A minibinder against a YbaK/proline–tRNA ligase associated domain protein

The binder covered a surface of a YbaK/proline–tRNA ligase associated domain protein from Eubacteriales where short strands met loops and helices. This surface mixed aromatic and aliphatic side chains with charged residues and accessible backbone groups. The binder was a largely helical chain of 92 residues. Every complex described here was modeled, and every binding outcome was predicted from those models rather than measured.

Target sequence: MGKKEDVYALLDAKGVAYETIEHEEVFTIEDMEKIGICSRGNVCKNLFLRNGSGKRHFLVCVQKDKTVDLKQLGALLGSRMSFASAERLRKHLGLTPGAVTPLGVLNDKNAEVEVVIDQDLAGEMPLGVHPCENTATVFLSFADLRRLIEEHGNPITCCKL

Starting binder sequence: QSLKDFDGKKYAAVFTDKEKNELLQNQFGMGAFRFAQKKLAGLKASKRQIALFFVYLKKLNREENGGEDDDDEEDEEEDEKDLKILLDLYNQ

Folding the sequences together gives this model.
């Protein structure tokens, strides 16, 4: 599942309520605000990380405005953290740089990637995430996203980041 | 130009710490590339030099946070593959 159309078909088949916005690739928060996606829900920033040995991988989801301190995160998760390579991103999640999304977890054949979601995202406001492409944003509930990940079998933790 | 002889400090000096962190957390998509290309215009940085700079930033992040178990030879091989993937993306 590497294209937005594949993601939409999967969400439709699972009966998940979602909305989409197609847009150009943006980098800054100001640019995101200009195209109006931030008013539709909590747009997420998704970090694909590895531990020091490279045997464990983490997908960490936070609000787009939050800066994640990797040393604090490592202390919380009991493992030192660094950004995983693009090769690891493709291998585990089937994603390209700049399009990291928790929906890519459904490509993780062995459900090995550990998902960490900031509890600030666990409200009633929909979460905005990429549909494996960075020229669109999908908005769906936190409950539905968590259910998709849990049913796929990945470990998932919701905690304060 | 290769990863081993790349002067990453020269390129890093163009960016604030906040901007370098934003590039890392975007994980070097096309938006990060275009932002860096604009910031590095005064150095006339090529697509390859921008990709080398991004791998350099990941390497620094790994050295600062990774840990004792890192295998430098395996990391070098992975960094070369990383560079190729980034270049392929930016050449589209």
């Amino acid at each position: 599942m590497g294209k937005k159309e594949d993601v939409y078909a999967l969400l439709d088949a699972k009966g998940v309520a979602y909305e989409t916005i197609e847009h150009e690739e943006v980098f800054t928060i100001e640019d995101m605000e200009k195209i109006g996606i931030c008013s539709r829900g909590n747009v997420c920033k998704n970090l694909f990380l590895r531990n020091g040995s490279g045997k464990r991988h983490f997908l960490v989801c936070v609000q787009k405005d939050k800066t994640v301190d990797l040393k604090q995160l490592g202390a919380l998760l009991g493992s030192r953290m660094s950004f995983a390579s693009a090769e690891r991103l493709r291998k585990h999640l089937g994603l390209t740089p700049g399009a990291v999304t928790p929906l890519g977890v459904l490509n993780d054949k062995n459900a090995e990637v550990e998902v960490v979601i900031d509890q600030d995202l666990a409200g009633e406001m929909p979460l905005g995430v990429h549909p494996c492409e960075n020229t669109a944003t999908v908005f769906l509930s936190f409950a539905d996203l968590r259910r998709l990940i849990e049913e796929h079998g990945n470990p998932i933790t919701c905690c304060k980041l | 130009q290769s990863l081993k002889d790349f002067d990453g400090k020269k390129y890093a000096a163009v960016f604030t710490d906040k901007e370098k962190n934003e590039l890392l957390q975007n994980q070097f998509g096309m938006g990060a590339f275009r932002f860096a290309q604009k910031k590095l215009a005064g150095l006339k940085a090529s697509k390859r030099q921008i990709a080398l700079f991004f791998v350099y930033l990941k390497k620094l992040n790994r050295e600062e946070n990774g840990g004792e178990d890192d295998d430098d030879e395996e990391d070098e091989e992975e960094d070369e593959k990383d560079l190729k993937i980034l270049l392929d993306l930016y050449n589209q």

Initially, binder L24, Q25 and Q27 lay against target F83, while the end of binder helix 2 and the start of helix 3 surrounded target F27. Helix 4 reached target L70, S82 and F83. An acidic binder loop faced target R50, and helix 5 ran along target S85 to R88 and on to P97. Each mutant was made from, and compared with, the current lead, at first the starting design. All mutations refer to the binder.

D69E left computed binding about the same. In the acidic loop, D69 had rested against target S53. The longer glutamate found no stable partner, but binder D70 took over the contact, which may explain the tolerance. The mutation was not kept.

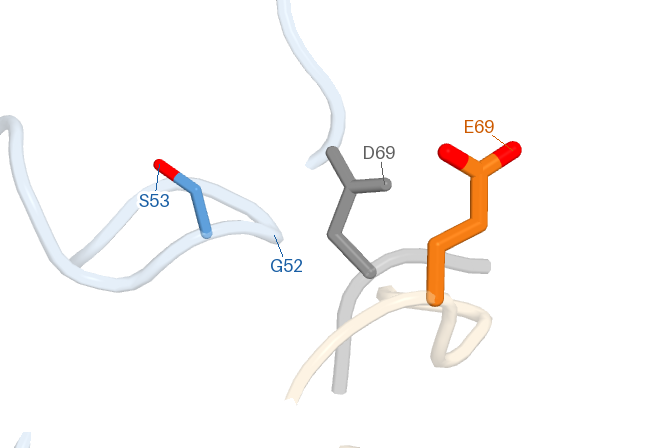
D69E near target G52 and S53, with the old side chain in gray, the new one in orange and target residues in blue. Dashes in these pictures mark polar contacts in a single prediction; the text goes by what most predictions agree on, which may be fewer bonds.

With G29A/E64Q/E78P/D82Y, computed binding fell sharply. Binder positions 29 and 64 only grazed the target before and after. In helix 5, however, E78 had formed salt bridges with target R50 and R88 and a hydrogen bond with S85, while D82 had bonded to the backbone of target A86. Neither replacement held a contact, and the binder shifted. Lost polar anchors and a helix-disrupting proline were plausible causes, though neither was tested alone.

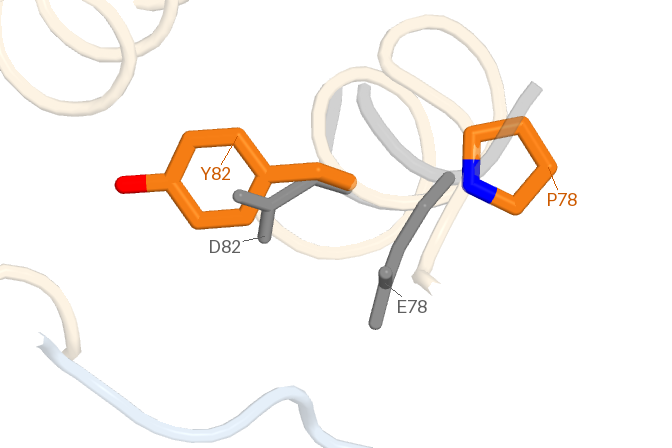
E78P and D82Y, with the old binder laid onto the new pose and no target residue close enough to be drawn.

N26A made little difference to computed binding and was set aside. At the end of binder helix 2, alanine packed against target F27 as asparagine had, suggesting that this contact did not need the amide.

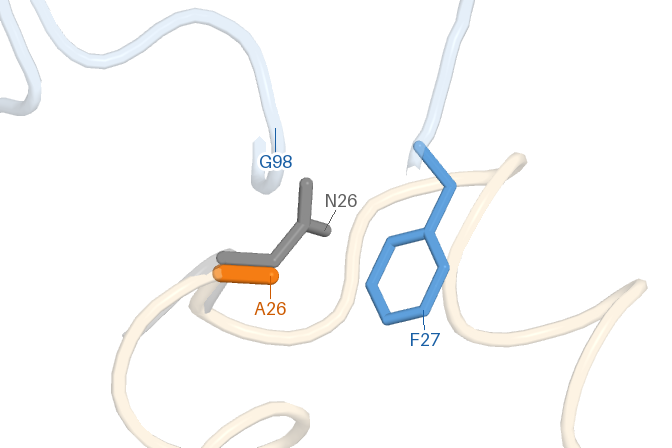
N26A beside target F27 and G98.

The mutant Q27L/F35L/G66A/E78N also held computed binding roughly level, and was not adopted. Binder position 27 lost its hydrogen bond to the target F48 backbone and its packing on F83 and V100, and position 35 left target F27. Binder N78 gave up the salt bridges but still bonded to target S85. The pose shifted, and binder A66 and N21 formed hydrogen bonds with target R80 and V68, respectively, perhaps offsetting the losses.

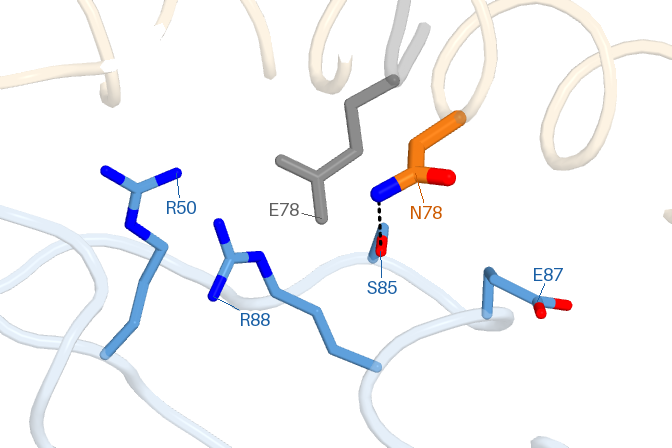
E78N with target R50, S85, E87 and R88.

Computed binding dropped steeply for R62V/E78A/I85T/L86H. Binder position 62 remained marginal, but helix 5 lost much of its hold and the pose moved. Alanine could not reproduce the polar bonds of E78, T85 lost the packing of isoleucine on target A86 and E87, and H86 lost that of leucine on target P97. These combined losses probably mattered, although their shares were unknown.

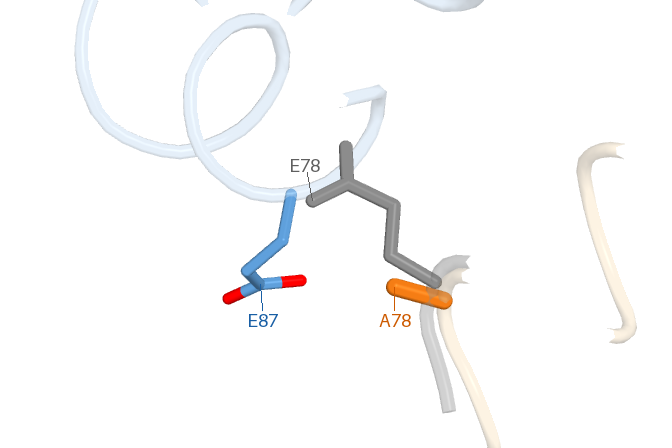
E78A near target E87, with the old binder laid onto the new pose.

F35V/N65F/G66E/D75Y lowered computed binding. The smaller V35 no longer reached target F27, and Y75 replaced a salt bridge to target R50 with a hydrogen bond and packing. In helix 4, F65 lay on target K71 and R80 instead of L70, while E66 found no partner. Because position 35 had lost its contact earlier without a net penalty, that loss alone was an unconvincing explanation.

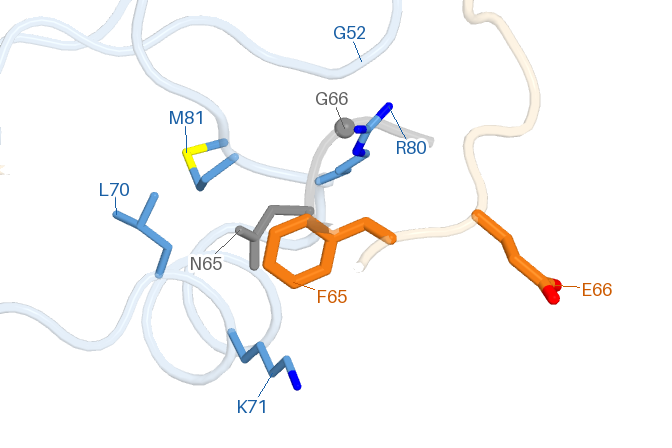
N65F and G66E with target G52, L70, K71, R80 and M81.

N26Q raised computed binding, and this mutant became the current lead. The longer glutamine left target F27 and only brushed T28. Binder M30 and R34 now packed on target F27, while the backbone of binder M30 and G31 lost its hydrogen bonds to target E25. Since glutamine itself contributed little contact, the gain may have come from resettling of its neighbors.

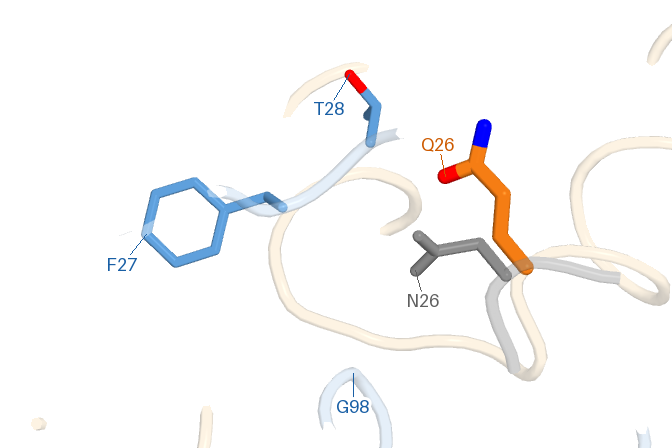
N26Q with target F27, T28 and G98.

Computed binding went up with Q25E/K58L/R62W/D70E. Binder E25 turned a hydrogen bond with target K45 into a salt bridge and packed on L47 and F83, leaving T67 and V68. In helix 4, K58 had scarcely reached the target, whereas L58 lay across target F83, A84 and S85. Binder R62 had sat near the like charge of target R50; tryptophan removed that pairing, bonded to the target G52 backbone and packed on S82. Binder E70 lost the salt bridge that aspartate had made with target R50. Better charge matching and added nonpolar packing were likely benefits, but no mutation could be credited individually. All four were carried forward with N26Q as the current lead.

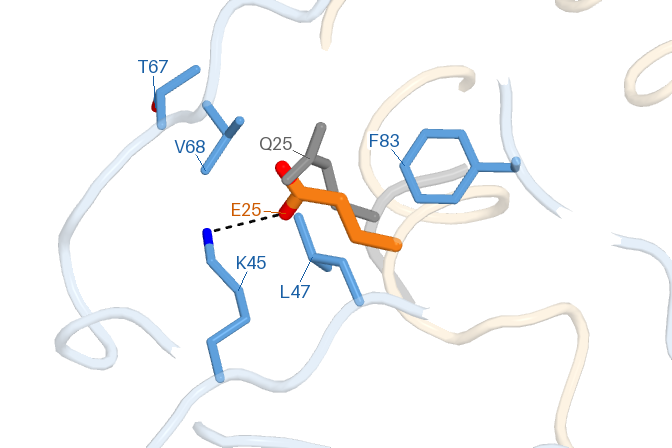
Q25E with target K45, L47, T67, V68 and F83.

N21A/G29K/L86K/L89I produced a large fall in computed binding. Binder position 21 had no stable contact in either form, and I89 preserved the packing on target P97. Lysine at 29 grazed target F27 instead of P97 and G98, and lysine at 86 lost a faint contact with target A86 and P97. These small changes did not explain so large a drop. Loss of a flexible loop glycine, or of a leucine supporting the binder's fold, was a possibility.

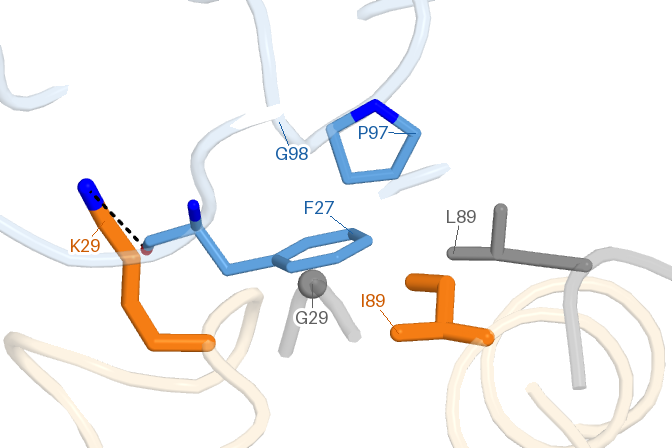
G29K and L89I with target F27, P97 and G98.

Computed binding was essentially unchanged by L24Y, which was not retained. Both side chains packed from helix 2 onto target F83, so an aromatic ring apparently offered nothing beyond leucine.

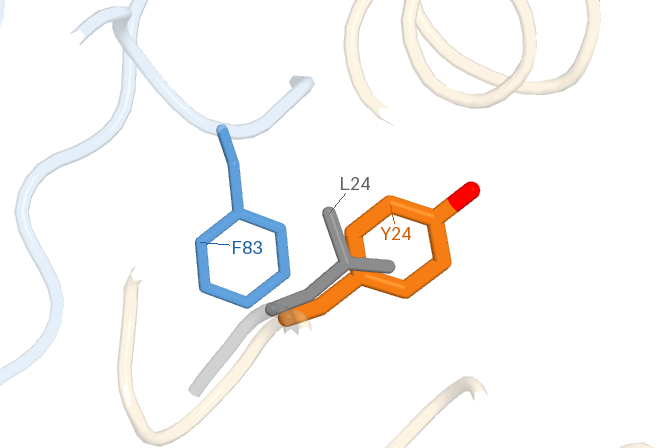
L24Y against target F83.

K81L likewise had little effect on computed binding. Leucine lay against target E87 as lysine had in the current lead, suggesting that this helix 5 position did not require a charge.

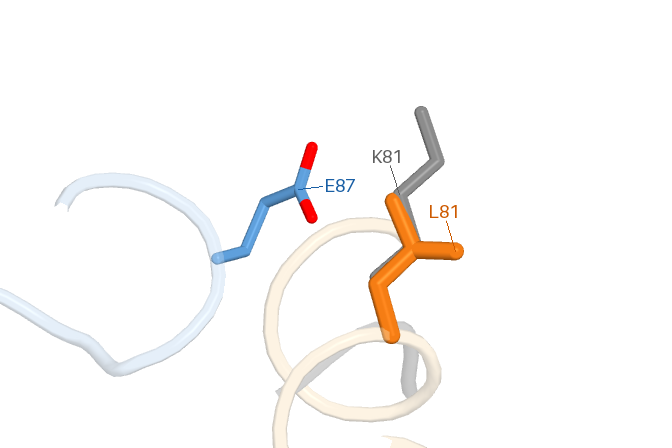
K81L beside target E87.

For K81R, computed binding again stayed about level. Arginine added a salt bridge to target E87, while binder E78 lost its hydrogen bond to target S85 and its packing on R88. The changes may have canceled, or an exposed ion pair may have been worth little. Lysine was kept.

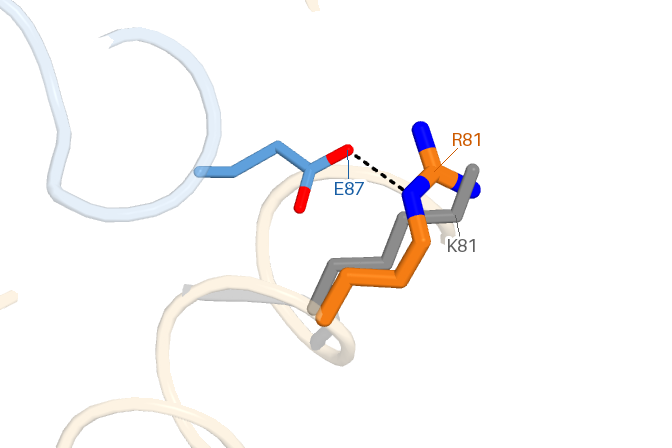
K81R beside target E87.

N65M moved computed binding neither clearly up nor down. Asparagine had touched target L70 and bonded through its backbone to R80. Methionine spread over target L70, K71, M81 and S82, and the backbone bond passed to binder G66. The broader contact brought no evident advantage, and the current lead stood.

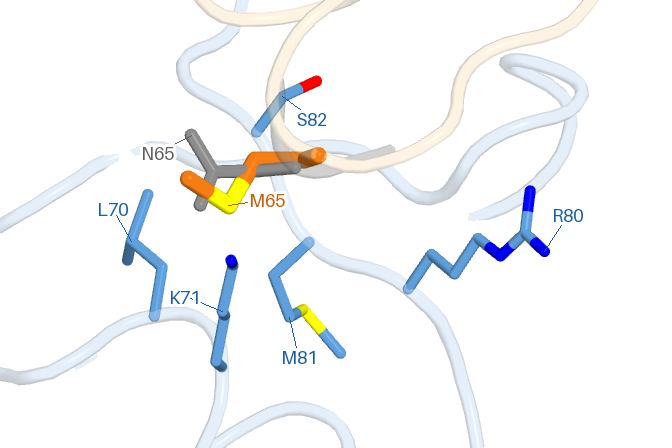
N65M with target L70, K71, R80, M81 and S82.

Computed binding declined with E25Q/Q27Y/D82E/I85L. Binder Y27 bonded to the target F48 backbone and extended its packing to target F83, L89 and P97. Binder E82 added a bond to the target E87 backbone, and L85 kept the partners of isoleucine. However, binder Q25 lost the salt bridge with target K45, and binder L58 and R34 left target A84 and F27, respectively. Those losses may have outweighed the additions.

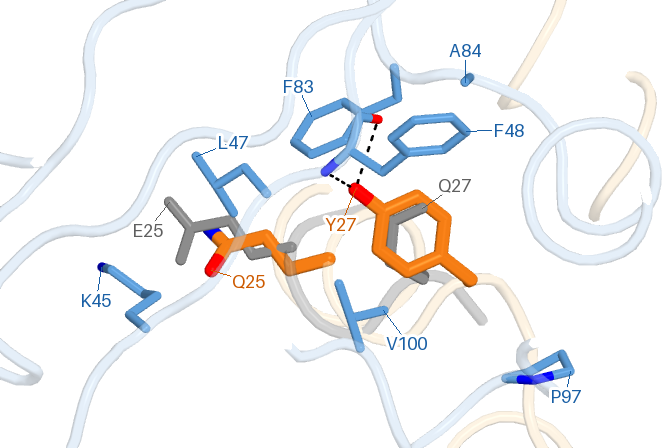
Q27Y and E25Q with target K45, L47, F48, F83, A84, P97 and V100.

F28L/G29Q/L58F/E68R also brought computed binding down. Binder position 28 stayed marginal, 68 stayed out of contact, and F58 covered the same target residues as leucine. Binder Q29 gained a bond to the target F27 backbone and packed on F27, P97 and G98. Elsewhere, binder R34, W62 and N65 lost contacts with target F27, S82 and R80, respectively, so the bulkier residues may have disturbed the surrounding fit.

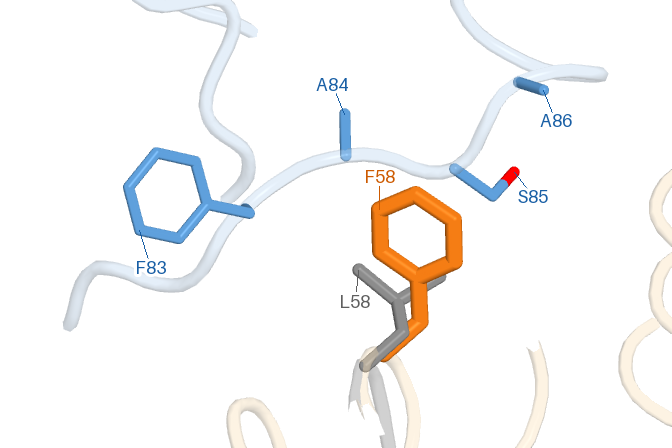
L58F with target F83, A84, S85 and A86.

With E25Q/R34A/D82E/I85F, computed binding went down. Binder Q25 made a hydrogen bond to target K45 in place of the salt bridge, and A34 no longer reached target F27. Binder E82 again bonded to the target A86 and E87 backbone, and F85 gained no new partner. Both mutants that reversed E25 had declined, consistent with a useful charge there, but both also carried D82E and replaced I85.

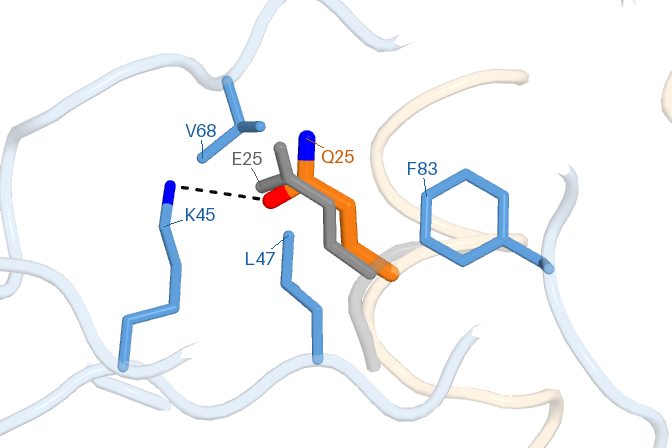
E25Q with target K45, L47, V68 and F83.

The best design overall was Q25E/N26Q/K58L/R62W/D70E. Its computed binding was above that of the start, and its interface was predicted with confidence.

Final binder sequence: QSLKDFDGKKYAAVFTDKEKNELLEQQFGMGAFRFAQKKLAGLKASKRQIALFFVYLLKLNWEENGGEDEDDEEDEEEDEKDLKILLDLYNQ

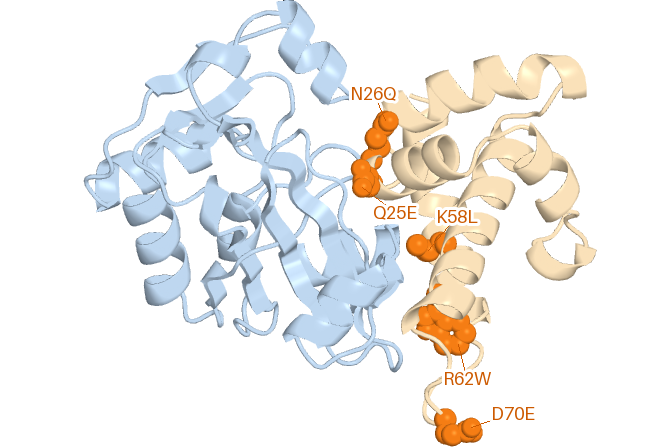
The whole final complex, with the target in pale blue, the binder in pale orange and side chains that differ from the start as orange spheres.

The predictions favored nonpolar cover for target F83, supplied by binder L24 and L58, beside an acidic residue at binder 25 facing target K45. They favored an uncharged tryptophan at binder 62, near target G52, R50 and S82, although the choices at 25, 58 and 62 succeeded only as a group. Glutamine at binder 26 was the one isolated gain, accompanied by packing of binder M30 and R34 on target F27. Along helix 5, the preferred arrangement had hydrogen-bonding side chains at binder 78 and 82 facing target S85 and the A86 backbone, and aliphatic residues at 85, 86 and 89 near target A86 and P97.

Binder positions 24, 65, 69 and 81 tolerated the single substitutions tried without benefit. The predictions argued against stripping helix 5 of its polar anchors, placing polar residues at binder 86, replacing binder G29 or neutralizing binder E25, though each warning came from combined mutations. Extra contacts alone were not enough to raise computed binding.